# Mutating a minibinder against a Colwelliaceae phosphorelay protein

The target is a phosphorelay protein from Colwelliaceae, and the sequence shown may be a single domain of it.

Target sequence: MVIKLSVDGATTVAEIQEFDQALIQGYLENLGVSVVERMLDLYIQQSAIYLQEIEQAIATESQDDWQERCHKMKGAAASVGLMNIHAFMADIEKSTLPWAEKDQLIEQVSELNVEAIERFKVWLAKVS

The site lies across several helices. It combines nonpolar and aromatic side chains with a stretch of small residues and some polar and charged groups. The binder is a helical miniprotein of 65 residues.

Starting binder sequence: SREEVVEGLIELLFTSGLSDPAREVAIRGIMNPDVDLEEILREILEFDPDSDSERARIRRILDGA

Predicted complex (target, then binder):
């Protein structure tokens, strides 16, 4: 289970990882840091598009569009190794919650996504 | 060229709705310089049973090889 403990500089406990380190290390060893940086740039572009398309699915109340776009964002997060975003999208992809609550979930993951991207950049600089 | 196919696979990972097994195949192709990328792309097609747009994208990657 991937549960992230509250992070500060003094008390981090690292049983649960935010990043799929084996995957990203494999990318670094076989492709190099410039390719991983391009993957992150592509993730940034595509996640922004998918979040907009999910908002459109909410506006049209389309469960099919919601699931399709959440699935795409889930796949993109897994592909770049953002495990918390992947887990969040997996939890909500097939949700039948009311559309107003779905809108709150997408606001939440949009904030988490910005934070995850920034932490990825910091982490990548340390390990590459 | 191999580099063009790898770039196509990377784009595919982020722009398509690959199933979990198809994504794992794509990652294997991206990560392993000795693997036959044409076989990788054919394996991905086996996991994409219903989307004409996904098949067309994969065929464009194959044609660029």
């Amino acid at each position: 289970m991937v549960i992230k403990l509250s992070v500060d500089g003094a008390t981090t406990v690292a049983e649960i990882q935010e990043f799929d380190q084996a995957l990203i290390q494999g990318y670094l060893e076989n492709l190099g840091v410039s390719v991983v940086e391009r993957m992150l740039d592509l993730y940034i572009q595509q996640s922004a598009i998918y979040l907009q398309e999910i908002e459109q699915a909410i506006a049209t109340e389309s469960q099919d569009d919601w699931q399709e776009r959440c699935h795409k964002m889930k796949g993109a997060a897994a592909s770049v190794g953002l495990m918390n975003i992947h887990a969040f999208m997996a939890d909500i992809e097939k949700s039948t919650l009311p559309w107003a609550e779905k809108d709150q979930l997408i606001e939440q993951v949009s904030e988490l996504n910005v934070e995850a991207i920034e932490r990825f950049k910091v982490w990548l600089a340390k390990v590459s | 060229s191999r580099e063009e196919v790898v770039e196509g696979l990377i784009e595919l990972l982020f722009t398509s709705g690959l199933s979990d097994p198809a994504r794992e195949v794509a990652i294997r192709g991206i990560m392993n310089p000795d693997v036959d990328l044409e076989e990788i792309l054919r394996e991905i097609l086996e996991f994409d049973p219903d989307s004409d747009s996904e098949r067309a994208r994969i065929r464009r990657i194959l044609d660029g090889a």

Initially, the binder's first helix sets Ile10 against target Met39, Leu13 against Ser79, and Phe14 among Met39, Leu42, Tyr43, Ala76, Ser79 and Val80. The following loop hydrogen-bonds to target His71, and the second helix runs from target Gly75 across to Leu23 and Tyr27.

All structures and binding effects described here are computed, and none is measured. Each step mutates the baseline, the best design so far, and is compared with it. Mutated residues always belong to the binder.

## Step 1: Glu7→Lys, Glu11→Val, Phe14→Leu, Thr15→Tyr

If the binder is given these four mutations, it is predicted to bind the target worse than the starting design. Lys7 loses the salt bridge to target Arg38, as expected of a charge reversal. Leu14 still meets target Leu42 and Ala76 but no longer reaches Met39, Tyr43, Ser79 or Val80, suggesting an underfilled pocket. Tyr15 adds a backbone hydrogen bond to target Tyr50, apparently too little to compensate.

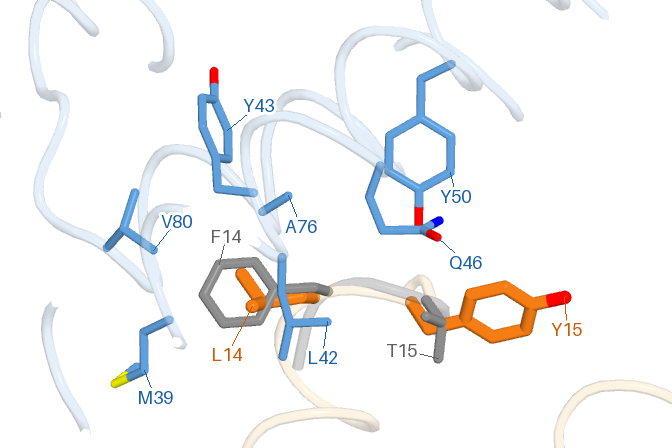
Phe14→Leu and Thr15→Tyr near target Leu42, Tyr43 and Gln46, with old side chains gray, new ones orange and target residues blue. Each close-up shows one of several predicted models, with close polar atoms joined by dashes; a bond that most other predictions lack is treated as absent in the text.

## Step 2: Glu11→Arg, Phe14→Asp, Arg23→Pro, Ile27→Val

The predicted interaction between the target and this variant suffers badly. The binder cannot be placed reliably, so its new contacts are unknown. Asp14 would bring a charge into the largely nonpolar pocket, and Pro23 could distort the second helix where arginine lay against target Gly75, Ala78 and Ser79.

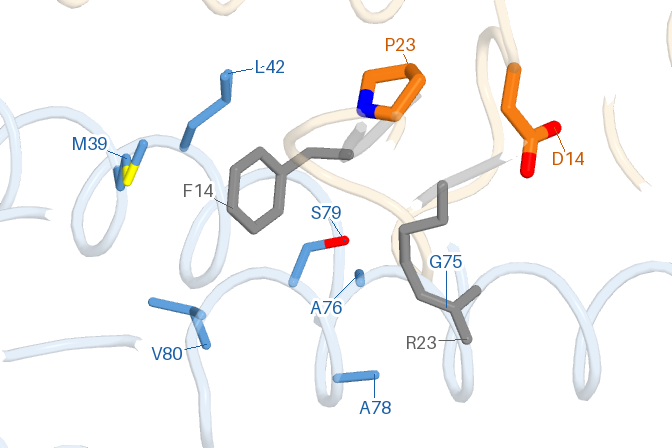
Phe14→Asp and Arg23→Pro, laid onto the earlier pose, near target Met39, Gly75 and Ser79.

## Step 3: Glu7→Leu, Leu13→His, Phe14→Gln, Ile30→Tyr

Carrying these mutations, the modelled complex appears far less stable than the baseline, and no dependable arrangement emerges. Leu7 cannot form the salt bridge with target Arg38, while His13 and Gln14 make a hydrophobic part of the first helix polar. Either effect could contribute.

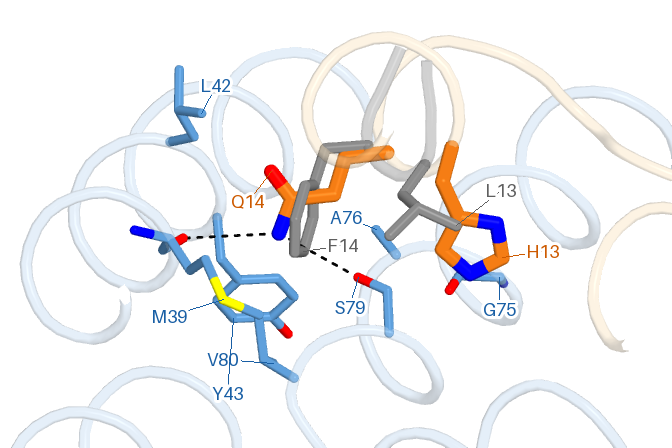
Phe14→Gln and Leu13→His near target Met39, Tyr43 and Ser79.

## Step 4: Ile10→Tyr, Glu11→Ile, Ser16→Glu, Met31→Ile

Given this set, the binder is expected to bind much worse. Tyr10 extends from target Met39 to Val35 and Leu42, and Ile31 adds a backbone hydrogen bond to target Asn30. However, binder Gly17 loses its backbone hydrogen bond to target His71, and Arg23 leaves target Ser79. Those losses may outweigh the gains, though the contacts do not settle the cause.

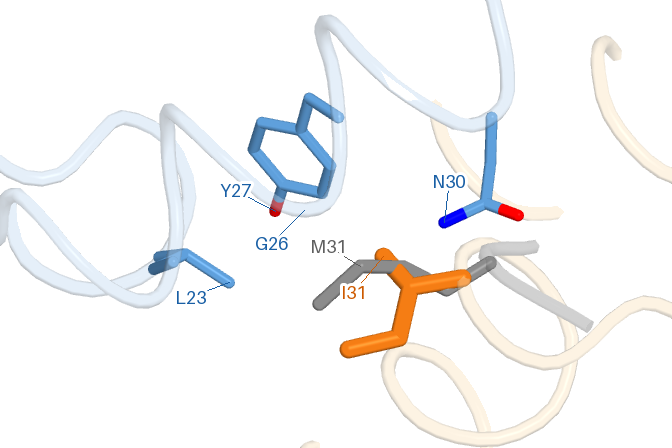
Met31→Ile beside target Leu23, Gly26, Tyr27 and Asn30.

## Step 5: Glu7→Asp, Ile30→Val, Met31→Ile, Ser53→Glu

The computed interaction with this variant benefits, and all four mutations enter the baseline. Asp7 keeps the salt bridge to target Arg38 with a shorter side chain. Ile31 retains methionine's contacts with target Gly26 and Tyr27 and adds Asn30. Val30 only grazes target Leu31, Arg23 loosens from target Ser79, and Glu53 has no lasting contact.

A closer fit at position 31 may help, but Ile31 also appeared in the unfavorable step 4, and no mutation here is tested alone.

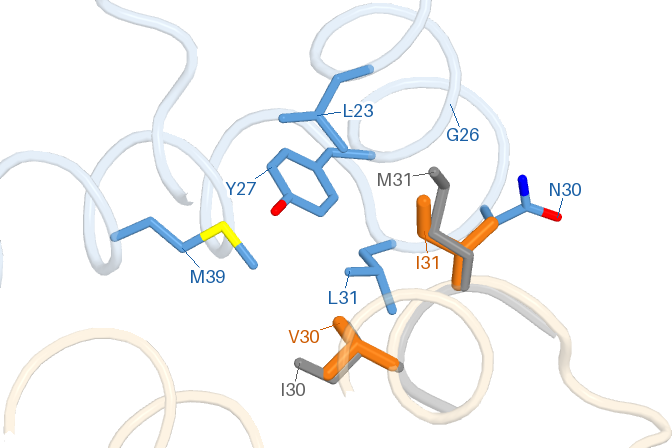
Met31→Ile and Ile30→Val near target Gly26, Tyr27, Asn30 and Leu31.

## Step 6: Asp7→Glu, Ile10→Leu, Arg23→Tyr, Ile27→Gly

With these mutations, the predicted complex appears much less stable than the baseline, and its geometry is uncertain. Glu7 merely restores the starting residue, so the others are likelier causes. Gly27, for example, removes the side chain that rested on target Leu23 and may weaken the second helix.

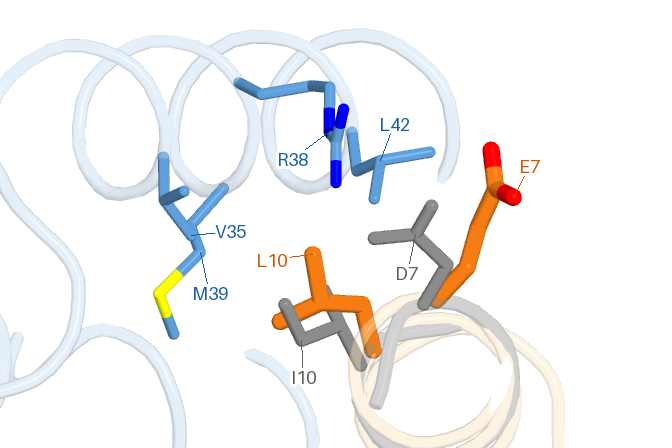
Ile10→Leu and Asp7→Glu near target Val35, Arg38, Met39 and Leu42.

## Step 7: Ile10→Asp, Ser16→Glu, Gly17→Val, Arg23→Gln

If the binder takes these mutations, it is expected to bind far worse. No trustworthy placement results. Asp10 would put a charge against target Met39, and Val17 may resist the loop shape that lets glycine's backbone bond to target His71.

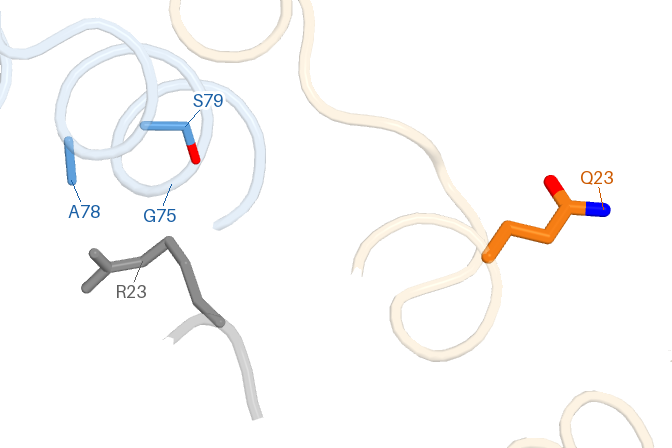
Arg23→Gln, laid onto the earlier pose, beside target Gly75, Ala78 and Ser79.

## Step 8: Gly8→Ala, Asp34→Gln, Asp63→Glu, Gly64→Leu

The modelled interaction between the target and this variant benefits, and it becomes the baseline. None of these positions touches the target steadily before or after, so their contacts do not explain the gain. Both glycines sit in helices, and replacing them with better helix formers may steady the fold.

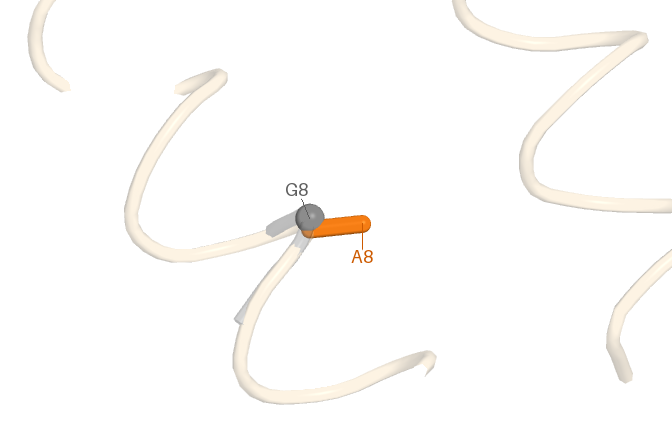
Gly8→Ala, with no target residue close enough to draw.

## Step 9: Asp7→Glu, Arg23→Phe, Ile31→Val, Glu54→Arg

Carrying this set, the computed complex appears far less stable than the baseline. Glu7 preserves the salt bridge to target Arg38, but the smaller Val31 loses target Gly26. Phe23 lies against target Ala78 and Ser79, giving up Gly75, while binder Leu13 stops packing against Ser79. The ring may be displacing its neighbor.

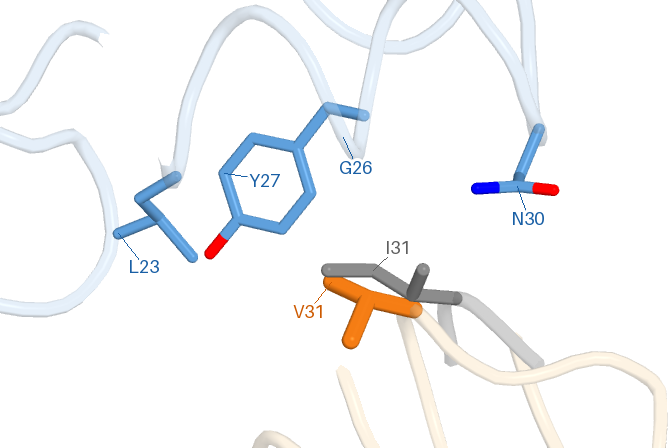
Ile31→Val beside target Gly26, Tyr27 and Asn30.

## Step 10: Ile10→Glu, Leu13→Thr, Phe14→Met, Arg23→Val

A binder given these mutations is predicted to bind much worse, and where it would sit is unclear. Glu10 and Thr13 make the first helix's binding face more polar. Met14 remains hydrophobic, but its flexible chain may substitute poorly for a flat ring.

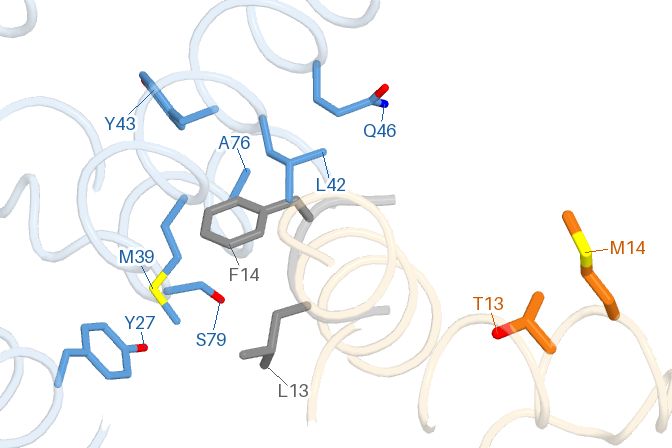
Phe14→Met and Leu13→Thr, laid onto the earlier pose, near target Met39, Tyr43 and Ser79.

## Step 11: Leu13→Asn, Phe14→Val, Ser16→Trp, Ile31→Ser

The predicted interaction with this variant suffers heavily. Val14 reaches only target Leu42 and Tyr43 and loses the backbone hydrogen bond to Tyr50. Ser31 makes a backbone hydrogen bond to target Asn30 but abandons the packing against Gly26 and Tyr27. Binder Thr15 picks up the bond to Tyr50, which apparently cannot offset the nonpolar contact lost on both helices.

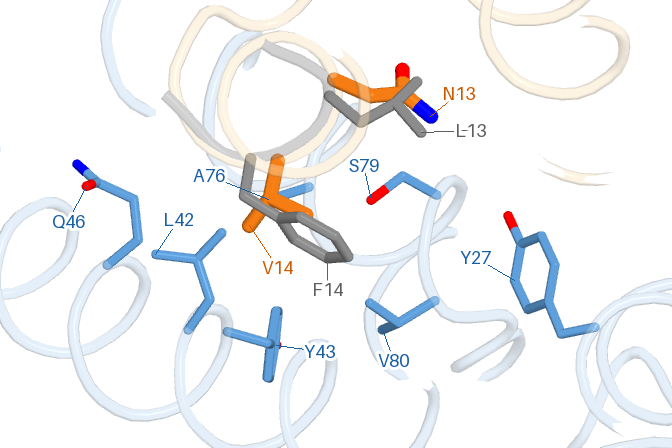
Phe14→Val and Leu13→Asn near target Leu42, Tyr43 and Ser79.

## Step 12: Val6→Ile, Asp7→Tyr, Ile10→Glu, Arg23→Val

With this combination, the modelled complex appears much less stable than the baseline. Tyr7 leans on target Arg38, and Glu10 takes over the salt bridge while still lying against target Met39. Val23 only brushes target Gly75 and Ala78. Relocating the charge pair thus seems insufficient, perhaps because it places a carboxylate on a nonpolar surface.

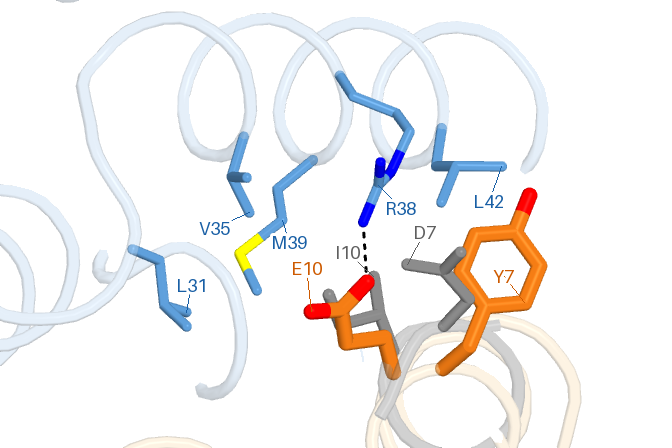
Ile10→Glu and Asp7→Tyr near target Val35, Arg38 and Met39.

## Step 13: Leu13→Arg, Arg28→Glu, Phe47→Leu, Asp48→Thr

If the binder receives these mutations, it is predicted to bind far worse. Arg13 stays against target Ser79 and hydrogen-bonds to its backbone and to Tyr27, while binder Ile31 loses target Gly26. The other mutated positions make no steady target contact. This hardly explains so large a drop; the cost of burying arginine or a disturbed binder fold might.

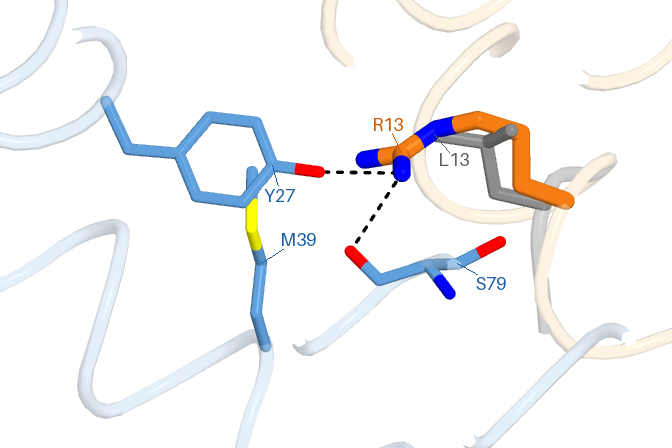
Leu13→Arg near target Tyr27, Met39 and Ser79.

## Step 14: Asp7→Asn, Leu13→Ile, Arg23→Leu, Pro33→Tyr

The computed interaction between the target and this variant suffers greatly. Neutral Asn7 reduces the salt bridge with target Arg38 to a hydrogen bond. Ile13 scarcely reaches target Ser79, Leu23 keeps Gly75 but loses Ala78, and binder Ile27 leaves target Leu23. Several modest losses probably add up.

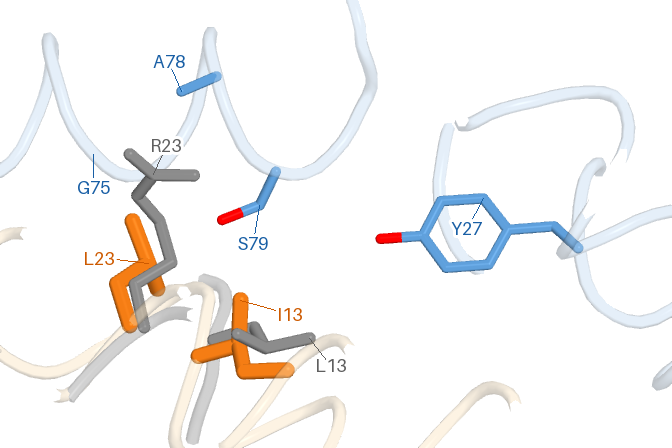
Arg23→Leu and Leu13→Ile near target Gly75, Ala78 and Ser79.

## Step 15: Leu13→Pro, Leu18→Ala, Asp20→Ser, Arg23→Met

Carrying these mutations, the predicted complex appears far less stable than the baseline, with no well-defined binding position. Pro13 may disrupt the first helix immediately before Phe14. Ala18 could also loosen the loop whose backbone bonds to target His71.

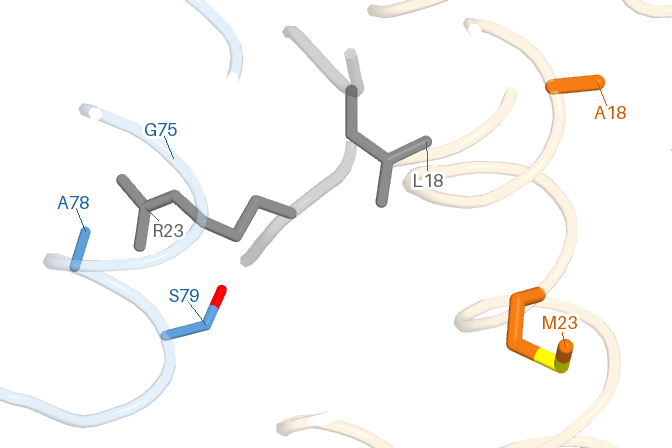
Arg23→Met and Leu18→Ala, laid onto the earlier pose, with target Gly75, Ala78 and Ser79.

## Step 16: Ile10→Gln, Ser16→Leu, Gly17→Asn, Ile27→Trp

Given these mutations, the binder is predicted to bind worse. It also sits differently. Trp27 leaves target Leu23 for Tyr27, Met39, Leu42, Ser79 and Val80, much of the surface Phe14 covers in the baseline. Gln10 loses target Met39, and Asn17 loses the bond to His71. The pocket seems to attract an aromatic ring, here at the expense of other contacts.

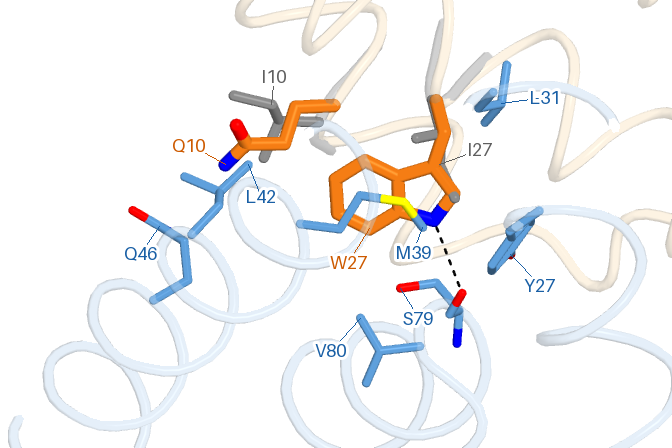
Ile27→Trp and Ile10→Gln, with the old binder laid onto the new pose, near target Tyr27, Met39 and Leu42.

## Step 17: Asp7→Gln, Phe14→Trp, Thr15→Asn, Ile31→Arg

The modelled interaction with this variant suffers severely, and the binder cannot be positioned with confidence. Trp14 may be too bulky for the pocket from this angle. However, Gln7 also removes the charge paired with target Arg38, and Arg31 replaces a compact nonpolar contact with target Gly26 and Tyr27.

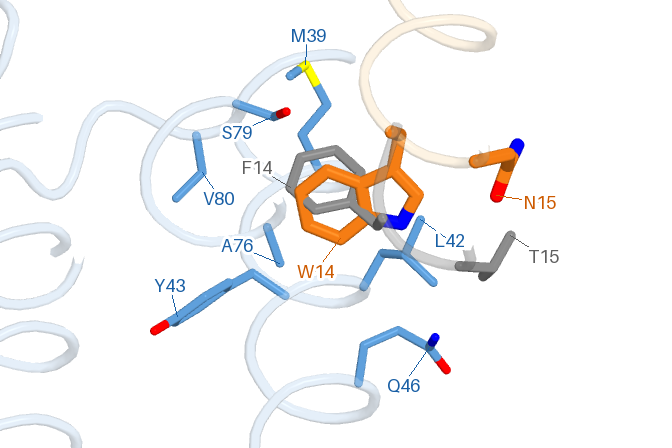
Phe14→Trp and Thr15→Asn near target Leu42, Tyr43 and Gln46.

## Step 18: Ser19→Pro, Ile44→Met, Asp48→Thr, Ser51→Tyr

With these mutations, the computed complex appears more stable than the baseline, and all four are kept. Pro19 only skims target His71, as serine did, and the others make no lasting target contact. Binder Leu13 even loses its backbone hydrogen bond to target Ser79. The contacts leave the gain unexplained, although proline may stiffen the loop beside His71.

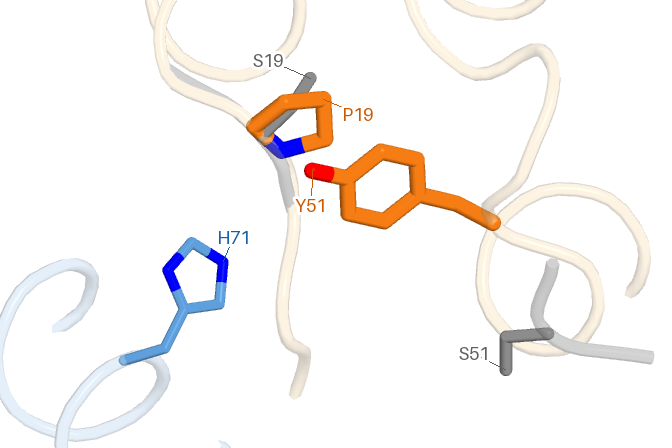
Ser19→Pro and Ser51→Tyr, with target His71.

## The resulting design

The best design is that of step 18, which combines the mutations of steps 5, 8 and 18. It is predicted to bind far better than the starting design, through a confidently modelled interface.

Final binder sequence: SREEVVDALIELLFTSGLPDPAREVAIRGVINPQVDLEEILREMLEFTPDYDEERARIRRILELA

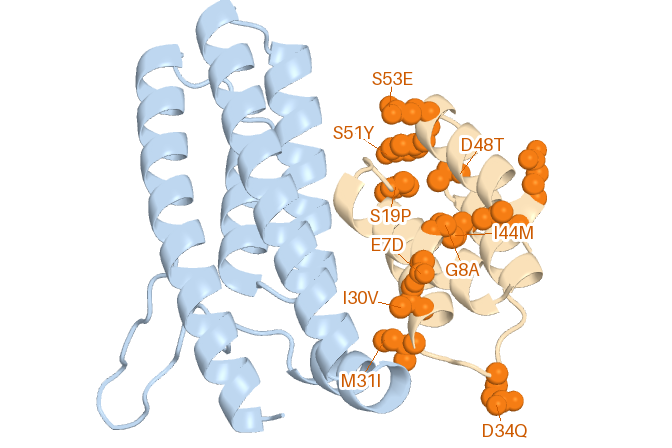
The whole final complex, with the target pale blue, the binder pale orange and side chains that differ from the start as orange spheres.

## What this target wants from a binder

Because mutations always come in groups, preferences at single positions are inferences. The predictions favor Phe14 in the target pocket formed by Met39, Leu42, Tyr43, Ala76, Ser79 and Val80, with nonpolar Ile10 and Leu13 nearby and Thr15 against target Gln46. Every variant replacing residue 10, 13 or 14 is predicted to bind worse.

They also favor a loop that presents the backbones of Gly17 and Leu18 to target His71. On the second helix, they favor the long Arg23 over target Gly75 and Ala78, Ile27 against target Leu23, and Ile31 against target Gly26, Tyr27 and Asn30.

Every baseline keeps an acid at position 7, although its salt bridge to target Arg38 is not among the final design's main contacts. Binder Glu53 ends up near target Glu68, a possible repulsion.

The predictions disfavor charged or polar residues on the nonpolar face, proline or glycine at helical contact positions, and new contacts gained by displacing the central ones. They favor preserving that central set while making conservative changes at its edge and adjusting the surrounding helices and loops.